# Mutations in a nanobody designed against a Cytobacillus FeS cluster biogenesis domain-containing protein

Target sequence: MSVMFTFTSEAIEAIQSFQKDETTPSYVRYRIANVCCNQMQYDLAMTASAMPQEKIINFNGVDVLYHPADLKYLEGTEIDYKDDGFFIRSPHPLVATF

Starting nanobody (VHH), numbered sequentially along the chain: QVQLVESGGGLVQAGGSLRLSCAASGSSISNYDMGWYRQAPGKQRELVAVITTRGRLYYADSVEGRSTISSDNAKNTVYLQLSSLKPEDTAVYYCNAELYEPRVLIRLTIYWGQGTQVTVSS

Predicted starting complex, target first:
Amino acid sequence: MSVMFTFTSEAIEAIQSFQKDETTPSYVRYRIANVCCNQMQYDLAMTASAMPQEKIINFNGVDVLYHPADLKYLEGTEIDYKDDGFFIRSPHPLVATF
Amino acid sequence: QVQLVESGGGLVQAGGSLRLSCAASGSSISNYDMGWYRQAPGKQRELVAVITTRGRLYYADSVEGRSTISSDNAKNTVYLQLSSLKPEDTAVYYCNAELYEPRVLIRLTIYWGQGTQVTVSS
């Protein structure tokens, strides 16, 4: 049973490729940017520092930050990379905030 | 921002067919990957079908061969045609719209409709 989110090997390789540039921040932050009305908004972004409440998961050398309060929306999702872009797949998209 | 309203659900006998509609307002459906999901009692919401902004179609294995997703940009509406319905297809069917925006990596914005009930009797 997966209660956490996952990254495909393609996604990890893409992030590792970005991190070869010395100016690229060392963390990936996976967060819920907005949950309002009928809308849910996921962000995946590079960042240089963790916030005090964030947790870290290491995926094959890539440090991913998330906030525990977001976990109910993030768990079960999969981050993939194909066709020169990132995708986020949700097997259980929550709509509880309608 | 887009609003989505599903319709076309109801009670149908096994082997029957239904066409679900998702009427969009506030933005053109052509800007979004449009999808149908379903949620049976006590189960997680699962993908049924997607039509992407580029026009590619994806179907879950459970409905492949028995479903067709299509869009009508003039009516700003997405359809899901279900045929050869089984009791296992009983669920609330939700329409969604997904907007991917380039950022440092990616932002995904998902909009959901309120759902339409499909009940399949044996």

All structures and binding effects described here were computed, and none was measured.

## 1. Positions 109 and 111

The first variant changed T to E at position 109 and Y to F at position 111, both in the binder's CDR3 loop. The starting design, which served as the baseline, could not be placed reliably on the target, so neither original residue had known partners. The variant ranked lower and was discarded. Its placement was also uncertain, leaving no contacts to explain the result.

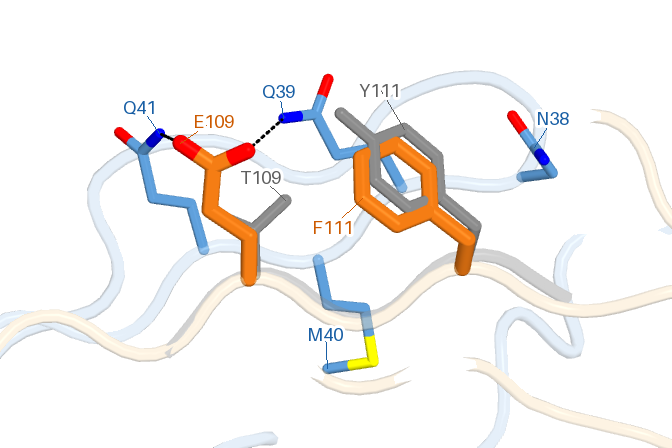
The mutations at binder positions 109 (T to E) and 111 (Y to F) beside target N38 to Q41, with old side chains gray, new ones orange and target residues blue. These views use one predicted model apiece and draw its polar contacts as dashes; the text goes by what most predictions agree on, which may be fewer bonds.

## 2. Positions 100 and 109

Two CDR3 residues without assignable contacts were replaced: Y to I at position 100 and T to S at position 109. Predicted affinity was lower, and the baseline stood. The binding mode remained unresolved and offered no explanation.

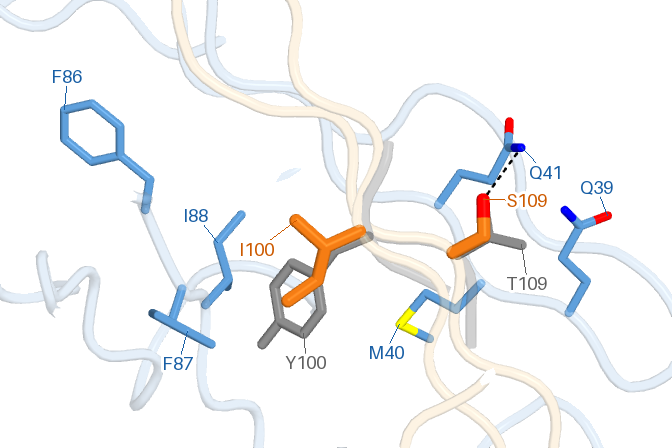
Binder I100 and S109, replacing Y and T, with target Q39 to Q41 and F86 to I88.

## 3. Position 104

A single CDR3 mutation, V to N at position 104, replaced a residue whose partners were likewise unknown. The modelled interface improved, and this variant became the baseline. N104 only grazed target L44, A45 and M46. Exchanging a hydrophobic side chain for a small amide may have suited this peripheral site, although such faint contacts explained little.

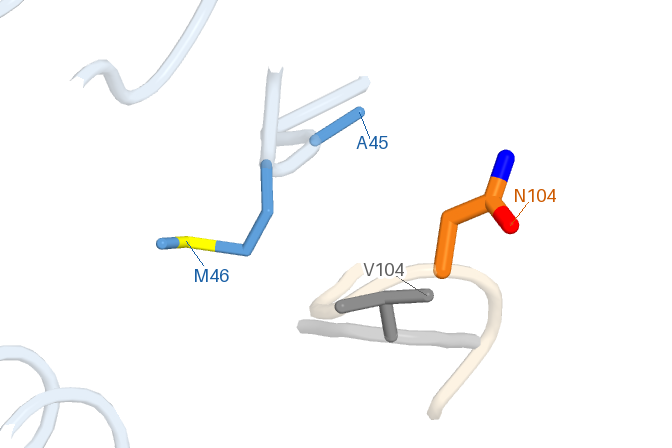
V to N at binder position 104, near target A45 and M46.

## 4. Positions 54 and 100

This variant combined R to S at position 54, in CDR2, with Y to H at position 100. R54 had touched target D83 and formed a salt bridge with D84, while Y100 had rested against target G85 and F86. It ranked higher, and both mutations were carried forward.

S54 made no persistent contact. H100 lay against target F87 and hydrogen-bonded to the I88 backbone, contacts that binder E98 had previously made and now lost. Binder N104 settled against target A45 and bonded to the M46 backbone, and binder L105 formed a backbone hydrogen bond with target L44. The gain may have come from this reseating of CDR3, but neither mutation could be credited alone.

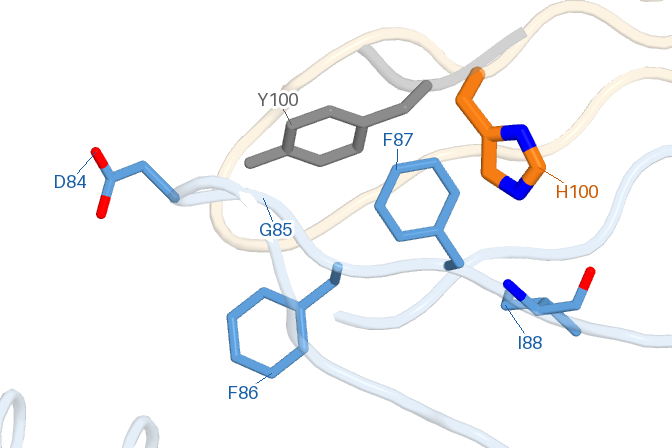
Y to H at binder position 100, with target D84 to I88.

## 5. Positions 105 and 111

The next mutations were L to E at position 105 and Y to F at position 111. L105 had nestled among target F18, L44, A45, M46 and F86, and Y111 had both touched and hydrogen-bonded to target Q39. Predicted affinity was far lower, so neither was kept. No dependable binding mode remained. Placing a charge in a hydrophobic pocket was a likely cost, though removing the tyrosine hydroxyl may have contributed.

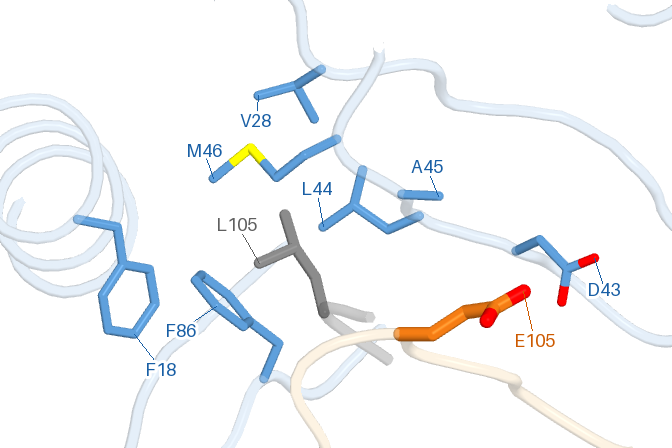
L to E at binder position 105, among target F18, V28, L44, A45, M46 and F86.

## 6. Position 105

The same pocket residue, whose backbone also bonded to target L44, was changed alone, L to P at position 105. The variant ranked far below the baseline and was dropped. Its position on the target became uncertain. Proline lacks a backbone NH and restricts the chain, so it probably disturbed the pairing with the target strand while filling the pocket poorly.

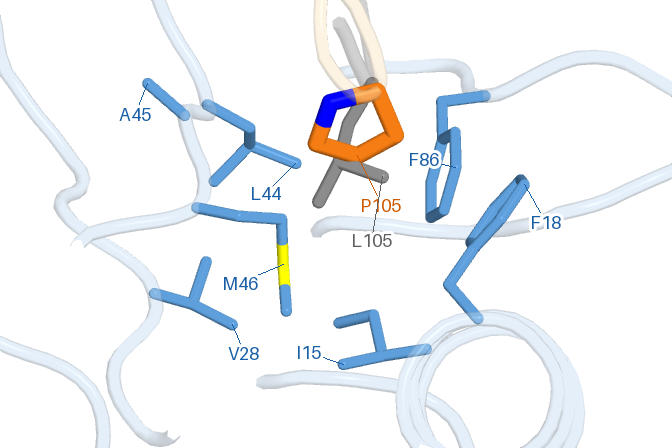
L to P at binder position 105, with target I15, F18, L44, M46 and F86.

## 7. Positions 104 and 111

Here N to R at position 104 accompanied Y to T at position 111. N104 had contacted target A45 and the M46 backbone, and Y111 had engaged target Q39. The modelled interface deteriorated sharply, leaving the baseline unchanged. The complex could no longer be modelled with confidence. Arginine may have been too long to reproduce the asparagine's hydrogen bond, or threonine too short to reach Q39.

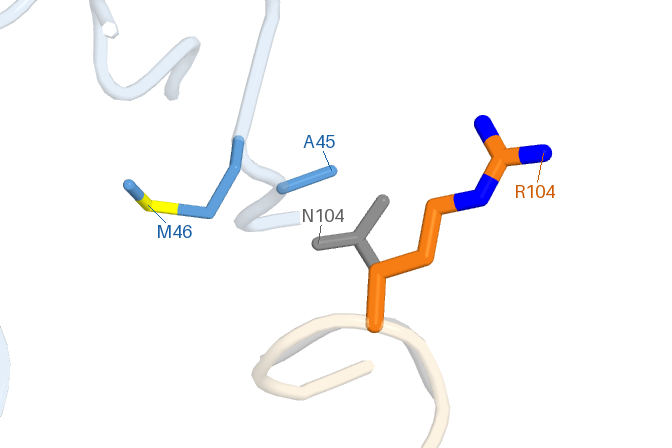
N to R at binder position 104, beside target A45 and M46.

## 8. Positions 108 and 111

The binder was mutated from L to I at position 108 and from Y to H at position 111. L108 had paired with the backbone of target Y42 and leaned on Y42 and I88, while Y111 had bonded to target Q39. The pair was expected to hurt considerably and was rejected. No trustworthy placement survived. Isoleucine's earlier branching or histidine's shorter reach could each have spoiled the fit.

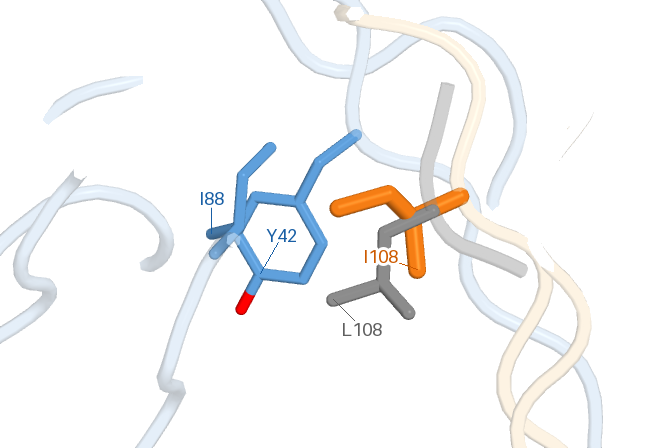
L to I at binder position 108, with target Y42 and I88, the variant being laid onto the earlier design's pose.

## 9. Position 104

The mutation N to I at position 104 replaced the amide that sat by target A45 and bonded to the M46 backbone. It ranked much lower and was not retained. The binder again lacked a reliable placement. Like the original valine, isoleucine is branched and has no side-chain hydrogen-bonding group, which suggested that this site favored a compact polar residue.

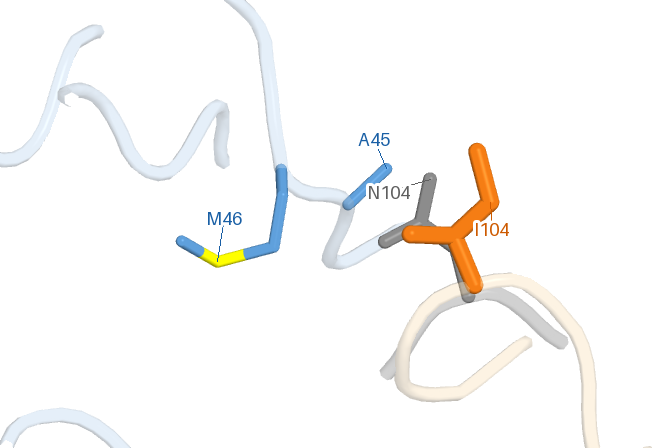
N to I at binder position 104, next to target A45 and M46.

## 10. Positions 99 and 106

Two CDR3 mutations were made together, L to R at position 99 and I to T at position 106. L99 had no lasting target contact. I106 had paired with the backbone of target L44 and pressed against L44, F86 and I88. Predicted affinity was much higher, and the variant became the baseline.

T106 preserved those contacts and added a hydrogen bond to the target F86 backbone, whereas R99 stayed clear of the target. Threonine plausibly suited the site by offering both a methyl group and a hydroxyl, but an indirect contribution from R99 could not be excluded.

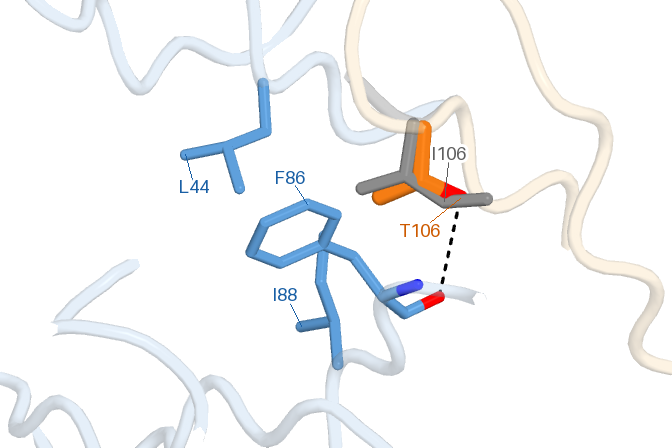
I to T at binder position 106, with target L44, F86 and I88.

## 11. Position 110

The mutation I to V at position 110 shortened a residue that had touched target Y42 and paired with the M40 backbone. The modelled interface deteriorated greatly, and isoleucine was retained. The variant had no well-defined binding mode. Weaker packing against Y42 was a possible cause, although the effect was large for the loss of one carbon.

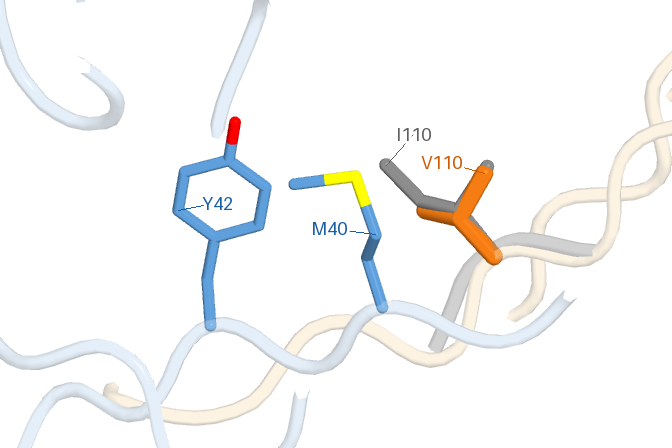
I to V at binder position 110, with target M40 and Y42, shown superposed on the earlier design's pose.

## 12. Positions 106 and 111

This variant carried T to D at position 106 and Y to R at position 111. T106 had contacted target L44, F86 and I88, and Y111 had lain against target Q39. It ranked far lower and was set aside. Its docking was too uncertain to yield contacts. Aspartate was probably ill suited to hydrophobic surroundings, though the loss of the tyrosine confounded that reading.

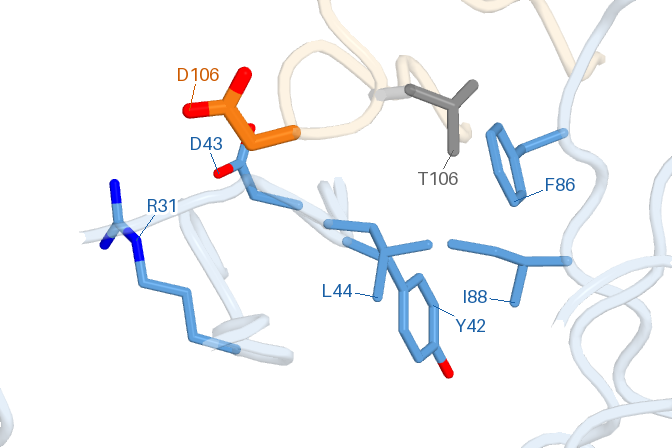
T to D at binder position 106, with target Y42, L44, F86 and I88, after overlaying the variant on the earlier design's pose.

## 13. Position 100

With H to Q at position 100, the binder gave up a ring that had touched target F87 and bonded to the I88 backbone. Predicted affinity was lower, so histidine stayed. Q100 kept both interactions and also touched I88, so local contacts did not explain the decline. Elsewhere, binder framework residues Q44 and R45 lost contact with target H92 and V95, respectively, perhaps reflecting a subtle change in seating.

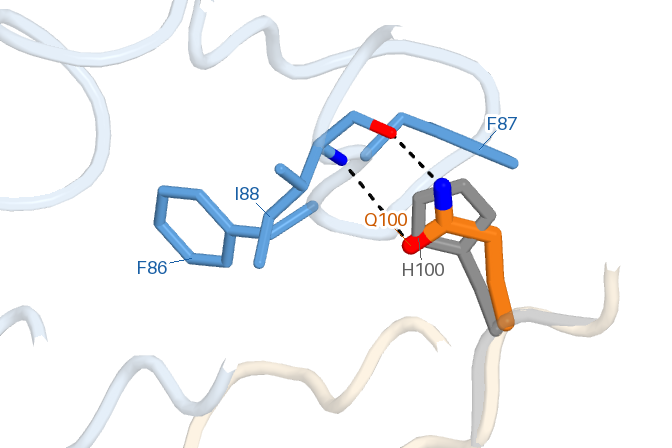
H to Q at binder position 100, beside target F86, F87 and I88.

## 14. Position 107

The mutation R to T at position 107 concerned a residue that formed a salt bridge with target D43 but lay near the similarly charged target R31. The change was expected to hurt and was not adopted. T107 hydrogen-bonded to D43, while contacts from binder R45 to target V95 and from binder N104 to the target M46 residue were reduced. The salt bridge apparently outweighed any repulsion from R31.

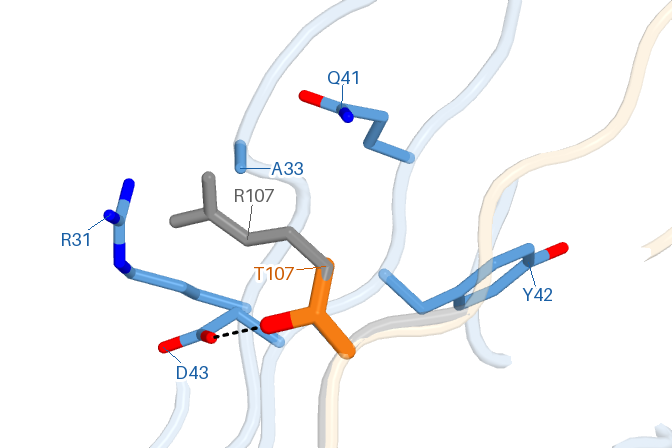
R to T at binder position 107, with target R31, Q41 and D43.

## 15. Positions 106 and 111

T to S at position 106 was paired with Y to W at position 111. The threonine had touched target L44, F86 and I88, and the tyrosine had bonded to target Q39. The variant ranked well below the baseline, a large drop, and was discarded.

S106 kept its hydrogen bonds but no longer packed against L44 or I88, and W111 touched Q39 without bonding to it. In the binder framework, V2 lost its bond to target N38, and R45 traded target V95 for P93. Either the missing methyl at 106 or the missing hydroxyl at 111 could have been responsible.

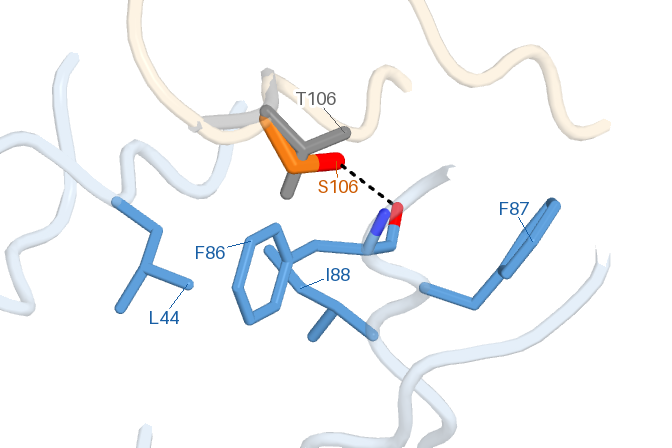
T to S at binder position 106, with target L44, F86, F87 and I88.

## 16. Position 106

A lone mutation, T to G at position 106, removed the side chain lodged among target L44, F86 and I88. Predicted affinity was far lower, and threonine remained. G106 kept only the backbone bond to L44. Binder L105 gained contact with target V28, but binder R45 lost its bond to target H92 and binder N104 its packing against target M46. Backbone pairing alone appeared insufficient here, and glycine may also have loosened the loop.

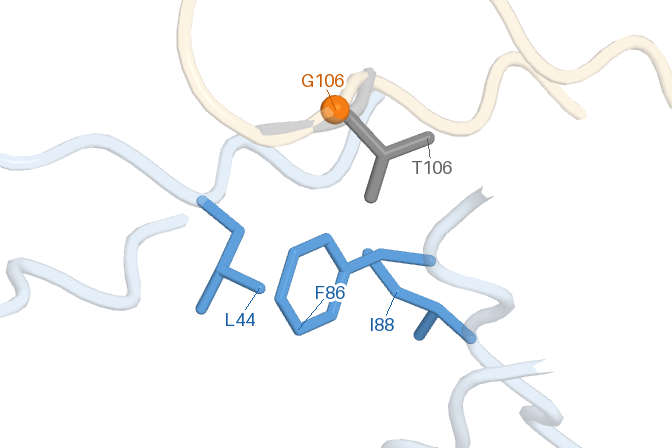
T to G at binder position 106, facing target L44, F86 and I88.

## 17. Positions 105 and 110

The mutations were L to Y at position 105 and I to Q at position 110. L105 had filled the pocket around target F18, L44 and F86, while I110 had engaged target M40 and Y42. The modelled interface deteriorated severely, and the baseline was kept.

The binder shifted on the target. Y105 touched only F18 and F86, Q110 made no consistent contact, and framework contacts with target H92 and P93 disappeared. Tyrosine may have been too bulky for the pocket, and glutamine too polar to sit against Y42.

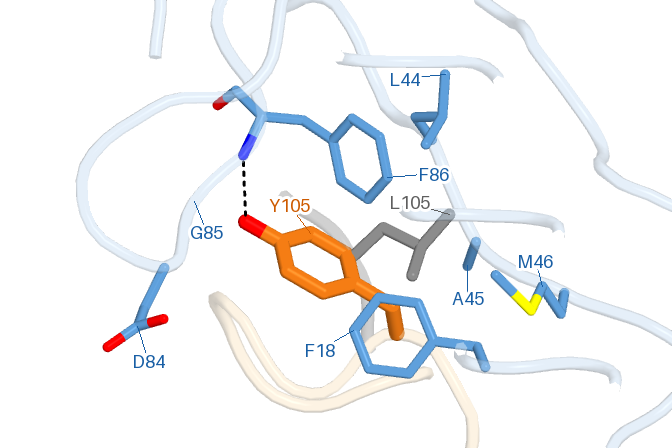
L to Y at binder position 105, with target F18, L44, A45, M46 and F86.

## What the predictions favored

The best design was variant 10, with the sequence: QVQLVESGGGLVQAGGSLRLSCAASGSSISNYDMGWYRQAPGKQRELVAVITTSGRLYYADSVEGRSTISSDNAKNTVYLQLSSLKPEDTAVYYCNAERHEPRNLTRLTIYWGQGTQVTVSS

It differed from the start by R to S at position 54, L to R at 99, Y to H at 100, V to N at 104 and I to T at 106. It ranked far higher than the starting design, and its interface was predicted with confidence.

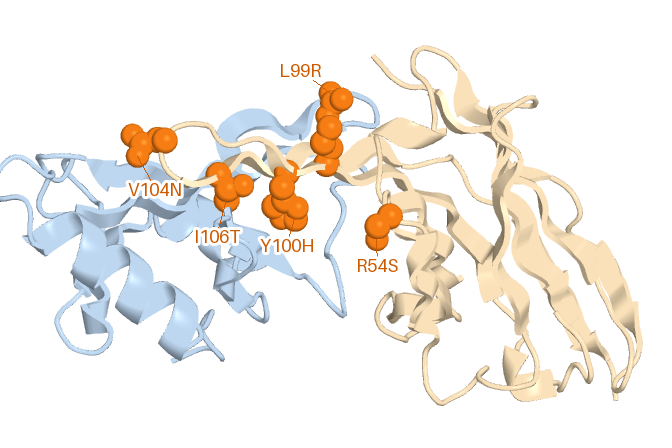
The final complex, with the target pale blue, the binder pale orange and side chains that differ from the start as orange spheres.

The predictions favored an extended CDR3 running alongside the target strand, with binder L105, T106, L108, I110 and the adjoining W112 pairing with the backbone at target L44, Y42, M40 and N38. The binder framework added support, with V2 at target N38 and Y37, Q44, R45 and W112 against the target loop from H92 to V95.

The favored binder side chains were leucine at 105 for the hydrophobic pocket, threonine at 106 for combined packing and hydrogen bonding, and isoleucine at 110 against target Y42. Histidine at 100 and asparagine at 104 bonded to the target backbone, and arginine at 107 complemented target D43. L108, T109 and Y111 also belonged to the interface, although none was mutated alone.

The predictions argued against proline at binder position 105, a hydrophobic residue at 104, shortening 106 or 110, and giving up the charge at 107. With less certainty, because these mutations came in pairs, they also disfavored acidic residues at 105 or 106, an aromatic ring at 105, and any of the tested replacements for Y111.